The target is phosphoribosyl-ATP pyrophosphatase from Methylobacterium radiotolerans: MTAYTLADLAALVASRAGTDPATSYTAKLLSEGPAKAAKKLGEEAVEAAIAAVQGDKTGLRNEAADVLYHLVVLLWAGGVELDAVMAELERRTAQSGIAEKAARRPA

The starting binder is an antibody Fv, numbered sequentially along each chain: VH: QVQLQQSGAELVKPGASVKLSCKASGYNITYYIMYWVKQRPGQGLEWIGEILAVLDKINFNEKFKSKATLTVDKSSSTAYMQLSSLTSEDSAVYYCTRGLPMNYWGQGTLVTVSA VL: DIQMTQSPASLSVSVGETVTITCRASENFIVYAAWYQQKQGKSPQLLVYAYNNLKDGVPSRFSGSGSGTQYSLKINSLQSEDFGSYYCQHLYKNVTTFGGGTKLEIK

Co-folded model of the target and the binder:
Amino acid sequence: MTAYTLADLAALVASRAGTDPATSYTAKLLSEGPAKAAKKLGEEAVEAAIAAVQGDKTGLRNEAADVLYHLVVLLWAGGVELDAVMAELERRTAQSGIAEKAARRPA
Amino acid sequence: QVQLQQSGAELVKPGASVKLSCKASGYNITYYIMYWVKQRPGQGLEWIGEILAVLDKINFNEKFKSKATLTVDKSSSTAYMQLSSLTSEDSAVYYCTRGLPMNYWGQGTLVTVSA
Amino acid sequence: DIQMTQSPASLSVSVGETVTITCRASENFIVYAAWYQQKQGKSPQLLVYAYNNLKDGVPSRFSGSGSGTQYSLKINSLQSEDFGSYYCQHLYKNVTTFGGGTKLEIK
């Protein structure tokens, strides 16, 4: 009973990216160019923000899922691996710890 | 560091089968499509097929559908390609490569089919 | 099935020249287009993915362009290490197709 992960979603998107646009929303979205996937990501991000401000927990969950989905599609379209994104986040966590130490040191 | 280490050169007789391996390290082999590519001496690249283990999804170039079998052993992090009913037309270097994009390539395995 | 036409098949040029290699697909739908360099006796190496994104570490004298059924690789100010074979790649309806290749030789 393994929890569903972003890696699972990335694998799913990759498996659908080369399929027939007439039968796959992922393939259709990609066939219209990376600008379309980027627009969808922006739209879903705004909807998520609205849901959050309104205290709509169900809406926020649903829009966040849409954000993650469209983000992964955009990563595929741009040739950026999910693992590369995660490595960058890991680097920032280490750098943030270093920056935090620097901010605490007397001038 | 992502690395793909392929099995060594094979010298085989016509009609035989051969099983080539591609050991992946530095990532989880199950979440990425593994592609197999053929290159005959002095010729271009030809896609054989691909396997995505987490979804049990395999796609083939129709030319190779009856020639090649693709599997992944998750516990050893190794992809395999078996080539059957070998002929001189199967003499080539075979590459495994991880997509997308295909930015990691194995070193290639030379298969020579000789009577 | 997708037909890929890569031209020229071979090209004899001098160091310092500018070279353009072109691929044309028979179908007007390209989800993914990429370029690879292969030195004699070596594995192919990715140069350009998703039309115009350079892989990290690839010199800026390489550039990709195009959309739809036609896309090109351009090498400005050719260097001696650029000689070798070049292949385009196209993904459509679960079929990956390589162009026939371009052998780039020193004049």
């Amino acid at each position: 009973m393994t929890a569903y992960t972003l890696a699972d979603l990335a694998a799913l998107v990759a498996s659908r990216a080369g399929t027939d646009p007439a039968t796959s929303y992922t393939a259709k979205l990609l066939s219209e160019g990376p600008a379309k996937a980027a627009k969808k990501l922006g739209e879903e991000a705004v909807e998520a923000a609205i849901a959050a401000v309104q205290g709509d927990k169900t809406g926020l969950r649903n829009e966040a899922a849409d954000v993650l989905y469209h983000l992964v599609v955009l990563l595929w379209a741009g040739g950026v691996e999910l693992d590369a994104v995660m490595a960058e986040l890991e680097r920032r966590t280490a750098q943030s710890g270093i920056a935090e130490k620097a901010a605490r040191r007397p001038a | 560091q992502v690395q793909l280490q392929q099995s060594g050169a094979e010298l085989v007789k016509p009609g035989a089968s051969v099983k080539l391996s591609c050991k992946a390290s530095g990532y989880n082999i199950t979440y990425y499509i593994m592609y197999w590519v053929k290159q005959r001496p002095g010729q271009g690249l030809e896609w054989i097929g691909e396997i995505l283990a987490v979804l049990d999804k395999i796609n083939f170039n129709e030319k190779f559908k009856s020639k090649a079998t693709l599997t992944v052993d998750k516990s050893s992090s190794t992809a395999y390609m078996q080539l059957s009913s070998l002929t001189s037309e199967d003499s080539a270097v075979y590459y495994c490569t991880r997509g997308l994009p295909m930015n990691y390539w194995g070193q290639g395995t030379l298969v020579t089919v000789s009577a | 099935d997708i037909q890929m036409t890569q031209s020229p098949a071979s090209l004899s040029v001098s160091v310092g020249e500018t070279v353009t290699i072109t691929c044309r697909a028979s179908e007007n739908f390209i989800v993914y287009a990429a370029w690879y360099q292969q030195k004699q006796g070596k594995s192919p190496q990715l140069l350009v993915y998703a039309y115009n994104n350079l892989k990290d570490g690839v010199p800026s004298r390489f550039s990709g362009s195009g959309s739809g059924t036609q896309y090109s690789l351009k090498i400005n100010s050719l260097q001696s290490e650029d000689f070798g074979s070049y292949y385009c790649q196209h993904l459509y309806k679960n079929v990956t197709t390589f162009g026939g290749g371009t052998k780039l030789e020193i004049k």

The site is mostly helical. The heavy chain lies along the target's Ala7 to Ser15 and reaches its acidic Glu81 and Asp83. The light chain touches the target loop around Gly18, and both chains meet the target's Trp76. All structures and binding effects here are computed, and none has been measured. Each mutant is compared with the parent, the best design so far.

## Mutant 1: light-chain L91D/K93N

L91D/K93N is predicted to reduce affinity sharply. In the parent, light-chain Leu91 rests against the target's Gly18 and Trp76, while light-chain Lys93 makes a backbone hydrogen bond to Gly18. The mutant has no reliable docked structure. Burying a charged aspartate beside an aromatic ring could be costly, though either swap may be responsible.

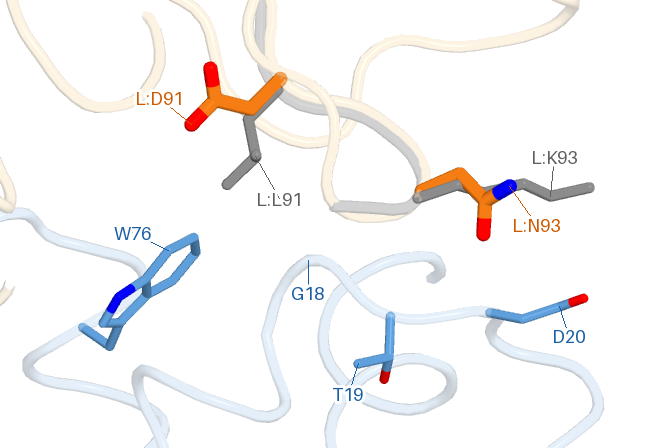
Light-chain L91D/K93N laid onto the parent's pose near target Gly18, Asp20 and Trp76, with old side chains gray, new ones orange and target residues blue. The close-ups each come from a single predicted structure, whose polar contacts are dashed; some don't hold up in repeat predictions, and the text doesn't count them.

## Mutant 2: heavy-chain L52M

Modeling suggests that the binder loses much of its affinity with L52M. Heavy-chain Leu52, in CDR-H2, sits against the target's Ala11 and Ser15, and with methionine no dependable pose emerges. Both side chains are hydrophobic, so this spot may depend on leucine's particular shape.

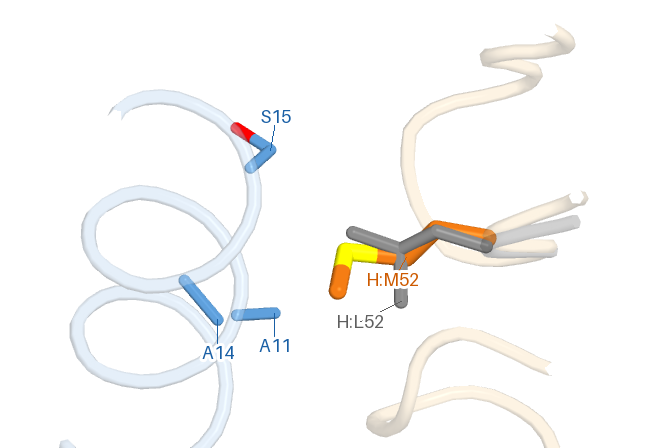
Heavy-chain L52M beside target Ala11, Ala14 and Ser15.

## Mutant 3: heavy-chain Y27S, light-chain F29Y

The Y27S/F29Y pair boosts predicted affinity and becomes the parent. Heavy-chain Tyr27 only grazes the target's Asp83, and neither its replacement nor either version of light-chain 29 holds a lasting contact. Light-chain Val31 even loses touch with the target's Leu30. The contacts do not explain the gain.

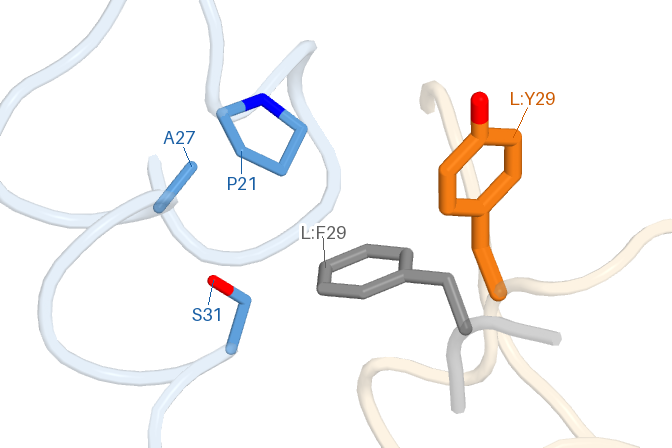
Light-chain F29Y with target Pro21, Ala27 and Ser31.

## Mutant 4: heavy-chain L52V, light-chain Y49F

In a word, the forecast for L52V/Y49F is worse. The shorter heavy-chain Val52 hardly reaches the target's Ala11 and gives up Ser15, and heavy-chain Tyr32 stops packing against the target's Asp83. Light-chain Phe49 covers the target's Gly78 and Gly79 just as tyrosine does. That makes valine the likelier culprit, although it is not tested alone.

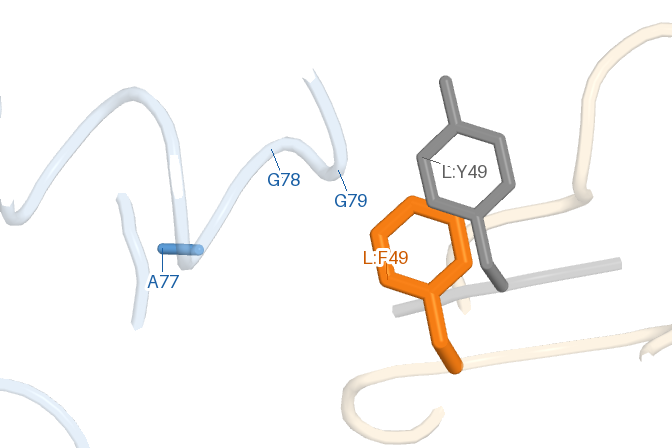
Light-chain Y49F next to target Ala77, Gly78 and Gly79.

## Mutant 5: heavy-chain L100P

With L100P, binding is expected to fall far below the parent's. Heavy-chain Leu100, in CDR-H3, leans on the target's Trp76, and the proline version yields no trustworthy complex. Proline has less reach and restricts the backbone, so it may pull away from the tryptophan or distort the loop.

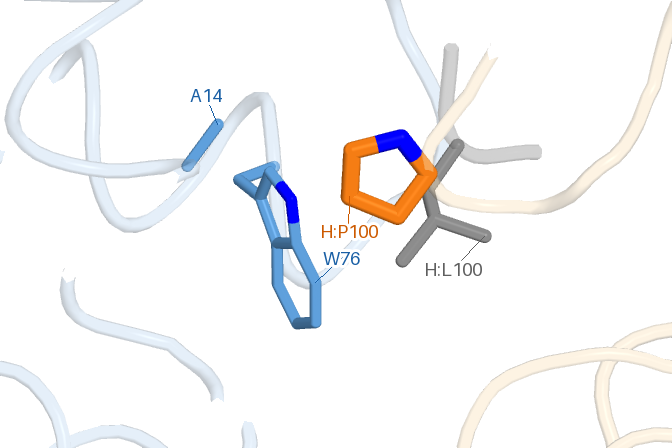
Heavy-chain L100P near target Ala14 and Trp76.

## Mutant 6: heavy-chain Y31A/Y104G

Y31A/Y104G is predicted to weaken binding severely. In the parent, heavy-chain Tyr31 covers the target's Ala7 and Asp8, and heavy-chain Tyr104 brushes its Glu81. Without both rings, the binder cannot be placed with confidence. Alanine probably offers the helix too little surface, and glycine may also loosen the base of CDR-H3.

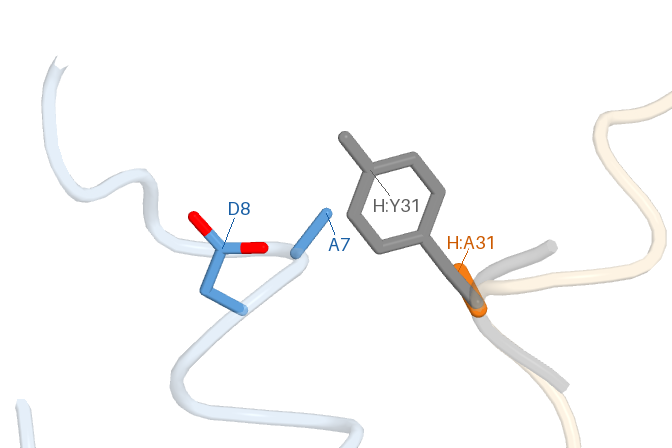
Heavy-chain Y31A beside target Ala7 and Asp8.

## Mutant 7: heavy-chain L52P, light-chain A50P

Modeling points to a large loss of affinity with L52P/A50P. Heavy-chain Leu52 had been packing on the target's Ala11 and Ser15, with light-chain Ala50 just skimming its Ala77, and no convincing pose remains. Either proline could strain its loop, but the result fits a preference for leucine at heavy-chain 52.

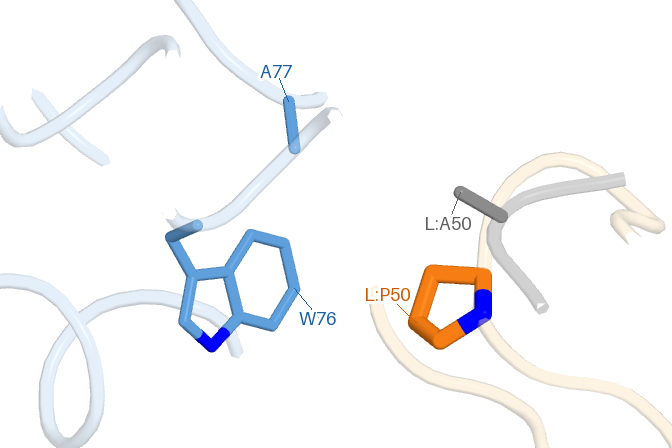
Light-chain A50P near target Trp76 and Ala77.

## Mutant 8: heavy-chain Y31H/L100Q

Y31H/L100Q raises computed affinity, and both swaps carry forward. Heavy-chain His31 keeps tyrosine's contacts with the target's Ala7 and Asp8, adds Ala11 and hydrogen-bonds to Asp8. Its compact, polar ring seems well suited to an acid flanked by alanines.

Heavy-chain Gln100 still lies against the target's Trp76, so a polar side chain can serve here, perhaps because it has the reach and backbone freedom that proline lacks. The credit cannot be divided between the two swaps.

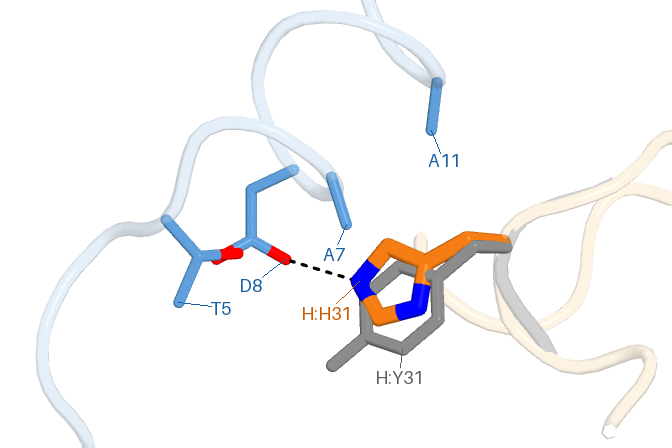
Heavy-chain Y31H among target Thr5, Ala7, Asp8 and Ala11.

## Mutant 9: heavy-chain L55Y/R98L

The predicted verdict on L55Y/R98L is much worse. Heavy-chain Tyr55 keeps leucine's contact with the target's Leu12, adds Ala11 and hydrogen-bonds to the Asp8 backbone. Heavy-chain Pro101 also picks up the target's Gly79.

However, replacing heavy-chain Arg98 removes its salt bridge to the target's Glu81, and light-chain Lys93 loses the one it makes to the target's Asp20 in the parent. The lost charge pairs plausibly outweigh the new contacts.

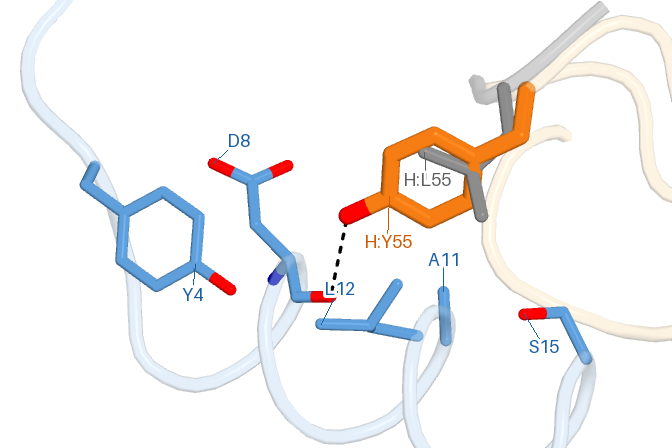
Heavy-chain L55Y with target Asp8, Ala11, Leu12 and Ser15.

## Mutant 10: light-chain L91Y/N94G

Binding is expected to decrease with L91Y/N94G. Light-chain Tyr91 still meets the target's Gly18 and Trp76, and light-chain Gly94 keeps the backbone hydrogen bond to Gly18. Contacts appear at the target's Leu30, Gly78 and Gly79, but heavy-chain His31 and Ile33 let go of its Ala11 and Ala14, respectively. The bulkier tyrosine may be nudging the binder off that helix.

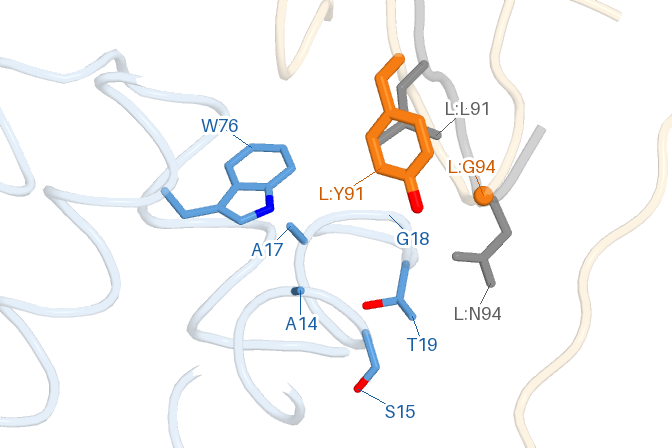
Light-chain L91Y/N94G around target Ala17, Gly18, Thr19 and Trp76.

## Mutant 11: heavy-chain H31Y/K57E

H31Y/K57E is predicted to lower affinity. Restoring tyrosine at heavy-chain 31 forfeits the hydrogen bond to the target's Asp8 and the contact with its Ala11. Heavy-chain Glu57 still hydrogen-bonds to the target's Ser15, whose backbone the lysine engages. The result supports histidine, though the charge reversal at a fairly acidic site could also contribute.

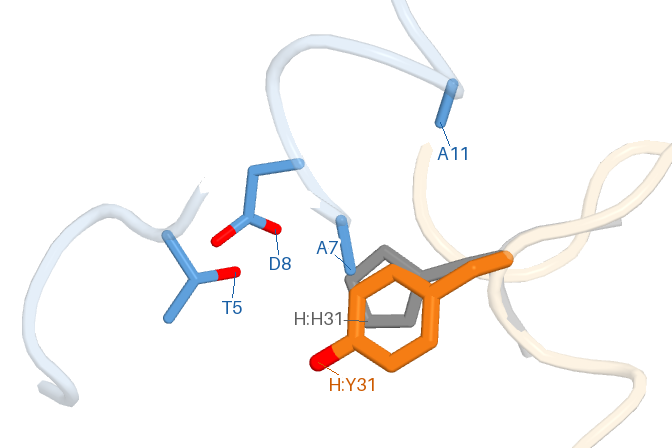
Heavy-chain H31Y near target Ala7, Asp8 and Ala11.

## Mutant 12: light-chain Y49S/N94G

Modeling suggests that the binder gains affinity with Y49S/N94G, making it the new parent. Light-chain Ser49, a framework residue, largely withdraws from the target's Gly78 and Gly79. In the space, it seems, light-chain Asn53 hydrogen-bonds to the Gly78 backbone and heavy-chain Pro101 meets Gly79.

Light-chain Gly94 preserves its bond to the target's Gly18, which needs no side chain. The gain comes despite heavy-chain His31 leaving the target's Ala11 and light-chain Lys93 leaving its Asp20. Since N94G appears here too, suspicion for mutant 10 falls more on L91Y.

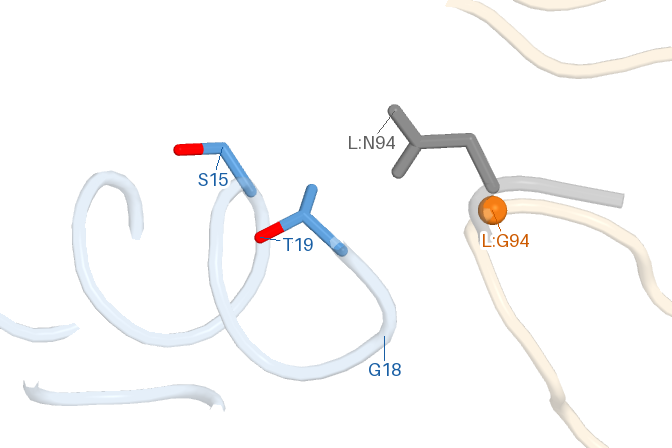
Light-chain N94G beside target Ser15, Gly18 and Thr19.

## Mutant 13: light-chain N52G

N52G improves predicted affinity and is kept. Neither residue at this CDR-L2 position has a stable target contact. Next door, however, light-chain Tyr51 now hydrogen-bonds to the backbone of the target's Leu30 and packs against its Pro34, while heavy-chain His31 regains the target's Ala11.

In exchange, the newly gained contacts with the target's Gly78 backbone and Gly79 go, as does light-chain Leu91's contact with its Trp76. Glycine's flexibility probably lets the loop bring its tyrosine to the surface.

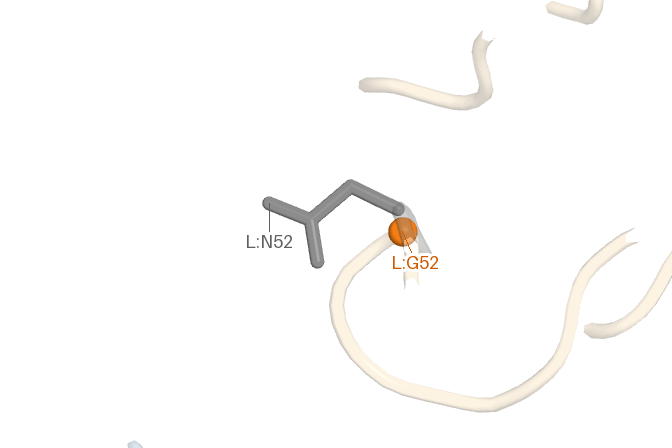
Light-chain N52G, with the earlier binder laid onto the new pose and no target residue close enough to draw.

## Mutant 14: light-chain A50H

A50H comes out about neutral in the prediction, so the parent stays. Light-chain Ala50 only skims the target's Ala77, whereas histidine reaches its Trp76. Meanwhile, light-chain Lys93's salt bridge to the target's Asp20, present again in the parent, disappears. The two effects may cancel.

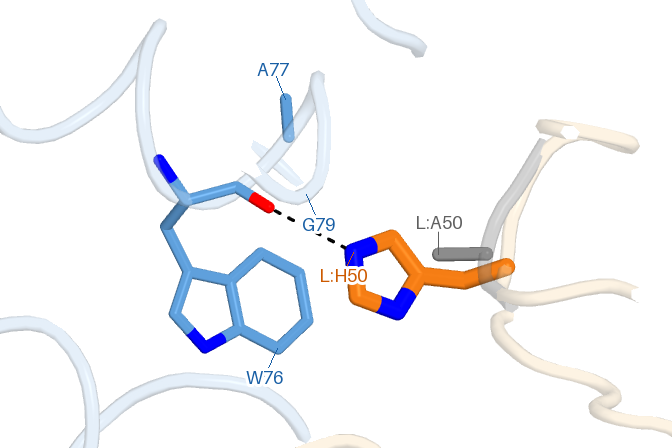
Light-chain A50H with target Trp76, Ala77 and Gly79.

## Mutant 15: heavy-chain H31R, light-chain Y32F

With H31R/Y32F, binding is expected to drop below the parent's. Heavy-chain Arg31 forms a salt bridge with the target's Asp8 but loses its Ala11. Light-chain Phe32 stays against the target's Trp76, as tyrosine does. A long, flexible arginine may fit the helix less snugly than histidine, though the missing light-chain hydroxyl could matter too.

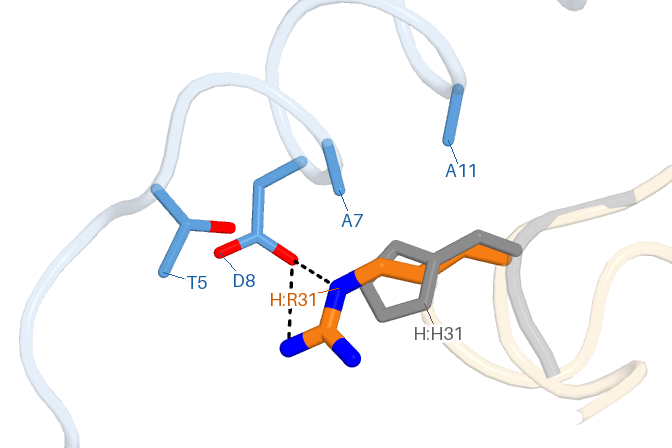
Heavy-chain H31R near target Ala7, Asp8 and Ala11.

## What the target wants

The best design is mutant 13, carrying heavy-chain Y27S/Y31H/L100Q and light-chain F29Y/Y49S/N52G/N94G. It has a confidently modeled interface and is predicted to bind far better than the starting Fv.

Its sequence is: VH: QVQLQQSGAELVKPGASVKLSCKASGSNITHYIMYWVKQRPGQGLEWIGEILAVLDKINFNEKFKSKATLTVDKSSSTAYMQLSSLTSEDSAVYYCTRGQPMNYWGQGTLVTVSA VL: DIQMTQSPASLSVSVGETVTITCRASENYIVYAAWYQQKQGKSPQLLVSAYGNLKDGVPSRFSGSGSGTQYSLKINSLQSEDFGSYYCQHLYKGVTTFGGGTKLEIK

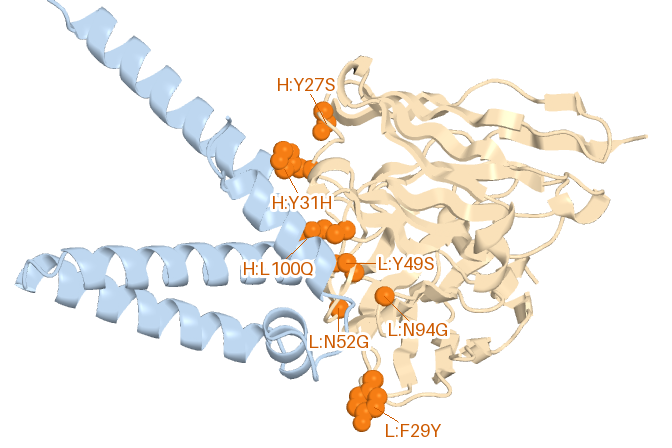
The final complex, with the target pale blue, the binder pale orange and side chains that differ from the start as orange spheres.

Along the target's Ala7 to Ser15 helix, the predictions favor a close fit: histidine at heavy-chain 31 to bond with Asp8, leucine at heavy-chain 52 against Ala11, and hydrophobic heavy-chain Ile33 and Leu55 over Ala14 and Leu12. The target's other acids have complementary partners, with heavy-chain Arg98 at Glu81, heavy-chain Tyr32 at Asp83 and, less consistently, light-chain Lys93 at Asp20.

The target's Trp76 is held by heavy-chain Gln100 and aromatic light-chain Tyr32, and its Gly18 by light-chain Leu91 and the backbone of light-chain 93 and 94. Small residues are favored at light-chain 49 and 52, where they appear to let light-chain Tyr51 and Asn53 reach the target's backbone.

The predictions argue against proline at heavy-chain 100 and methionine at heavy-chain 52. More tentatively, since these swaps come in pairs, they disfavor valine or proline at heavy-chain 52, alanine or arginine at heavy-chain 31, aspartate or tyrosine at light-chain 91, and giving up the positive charge at heavy-chain 98.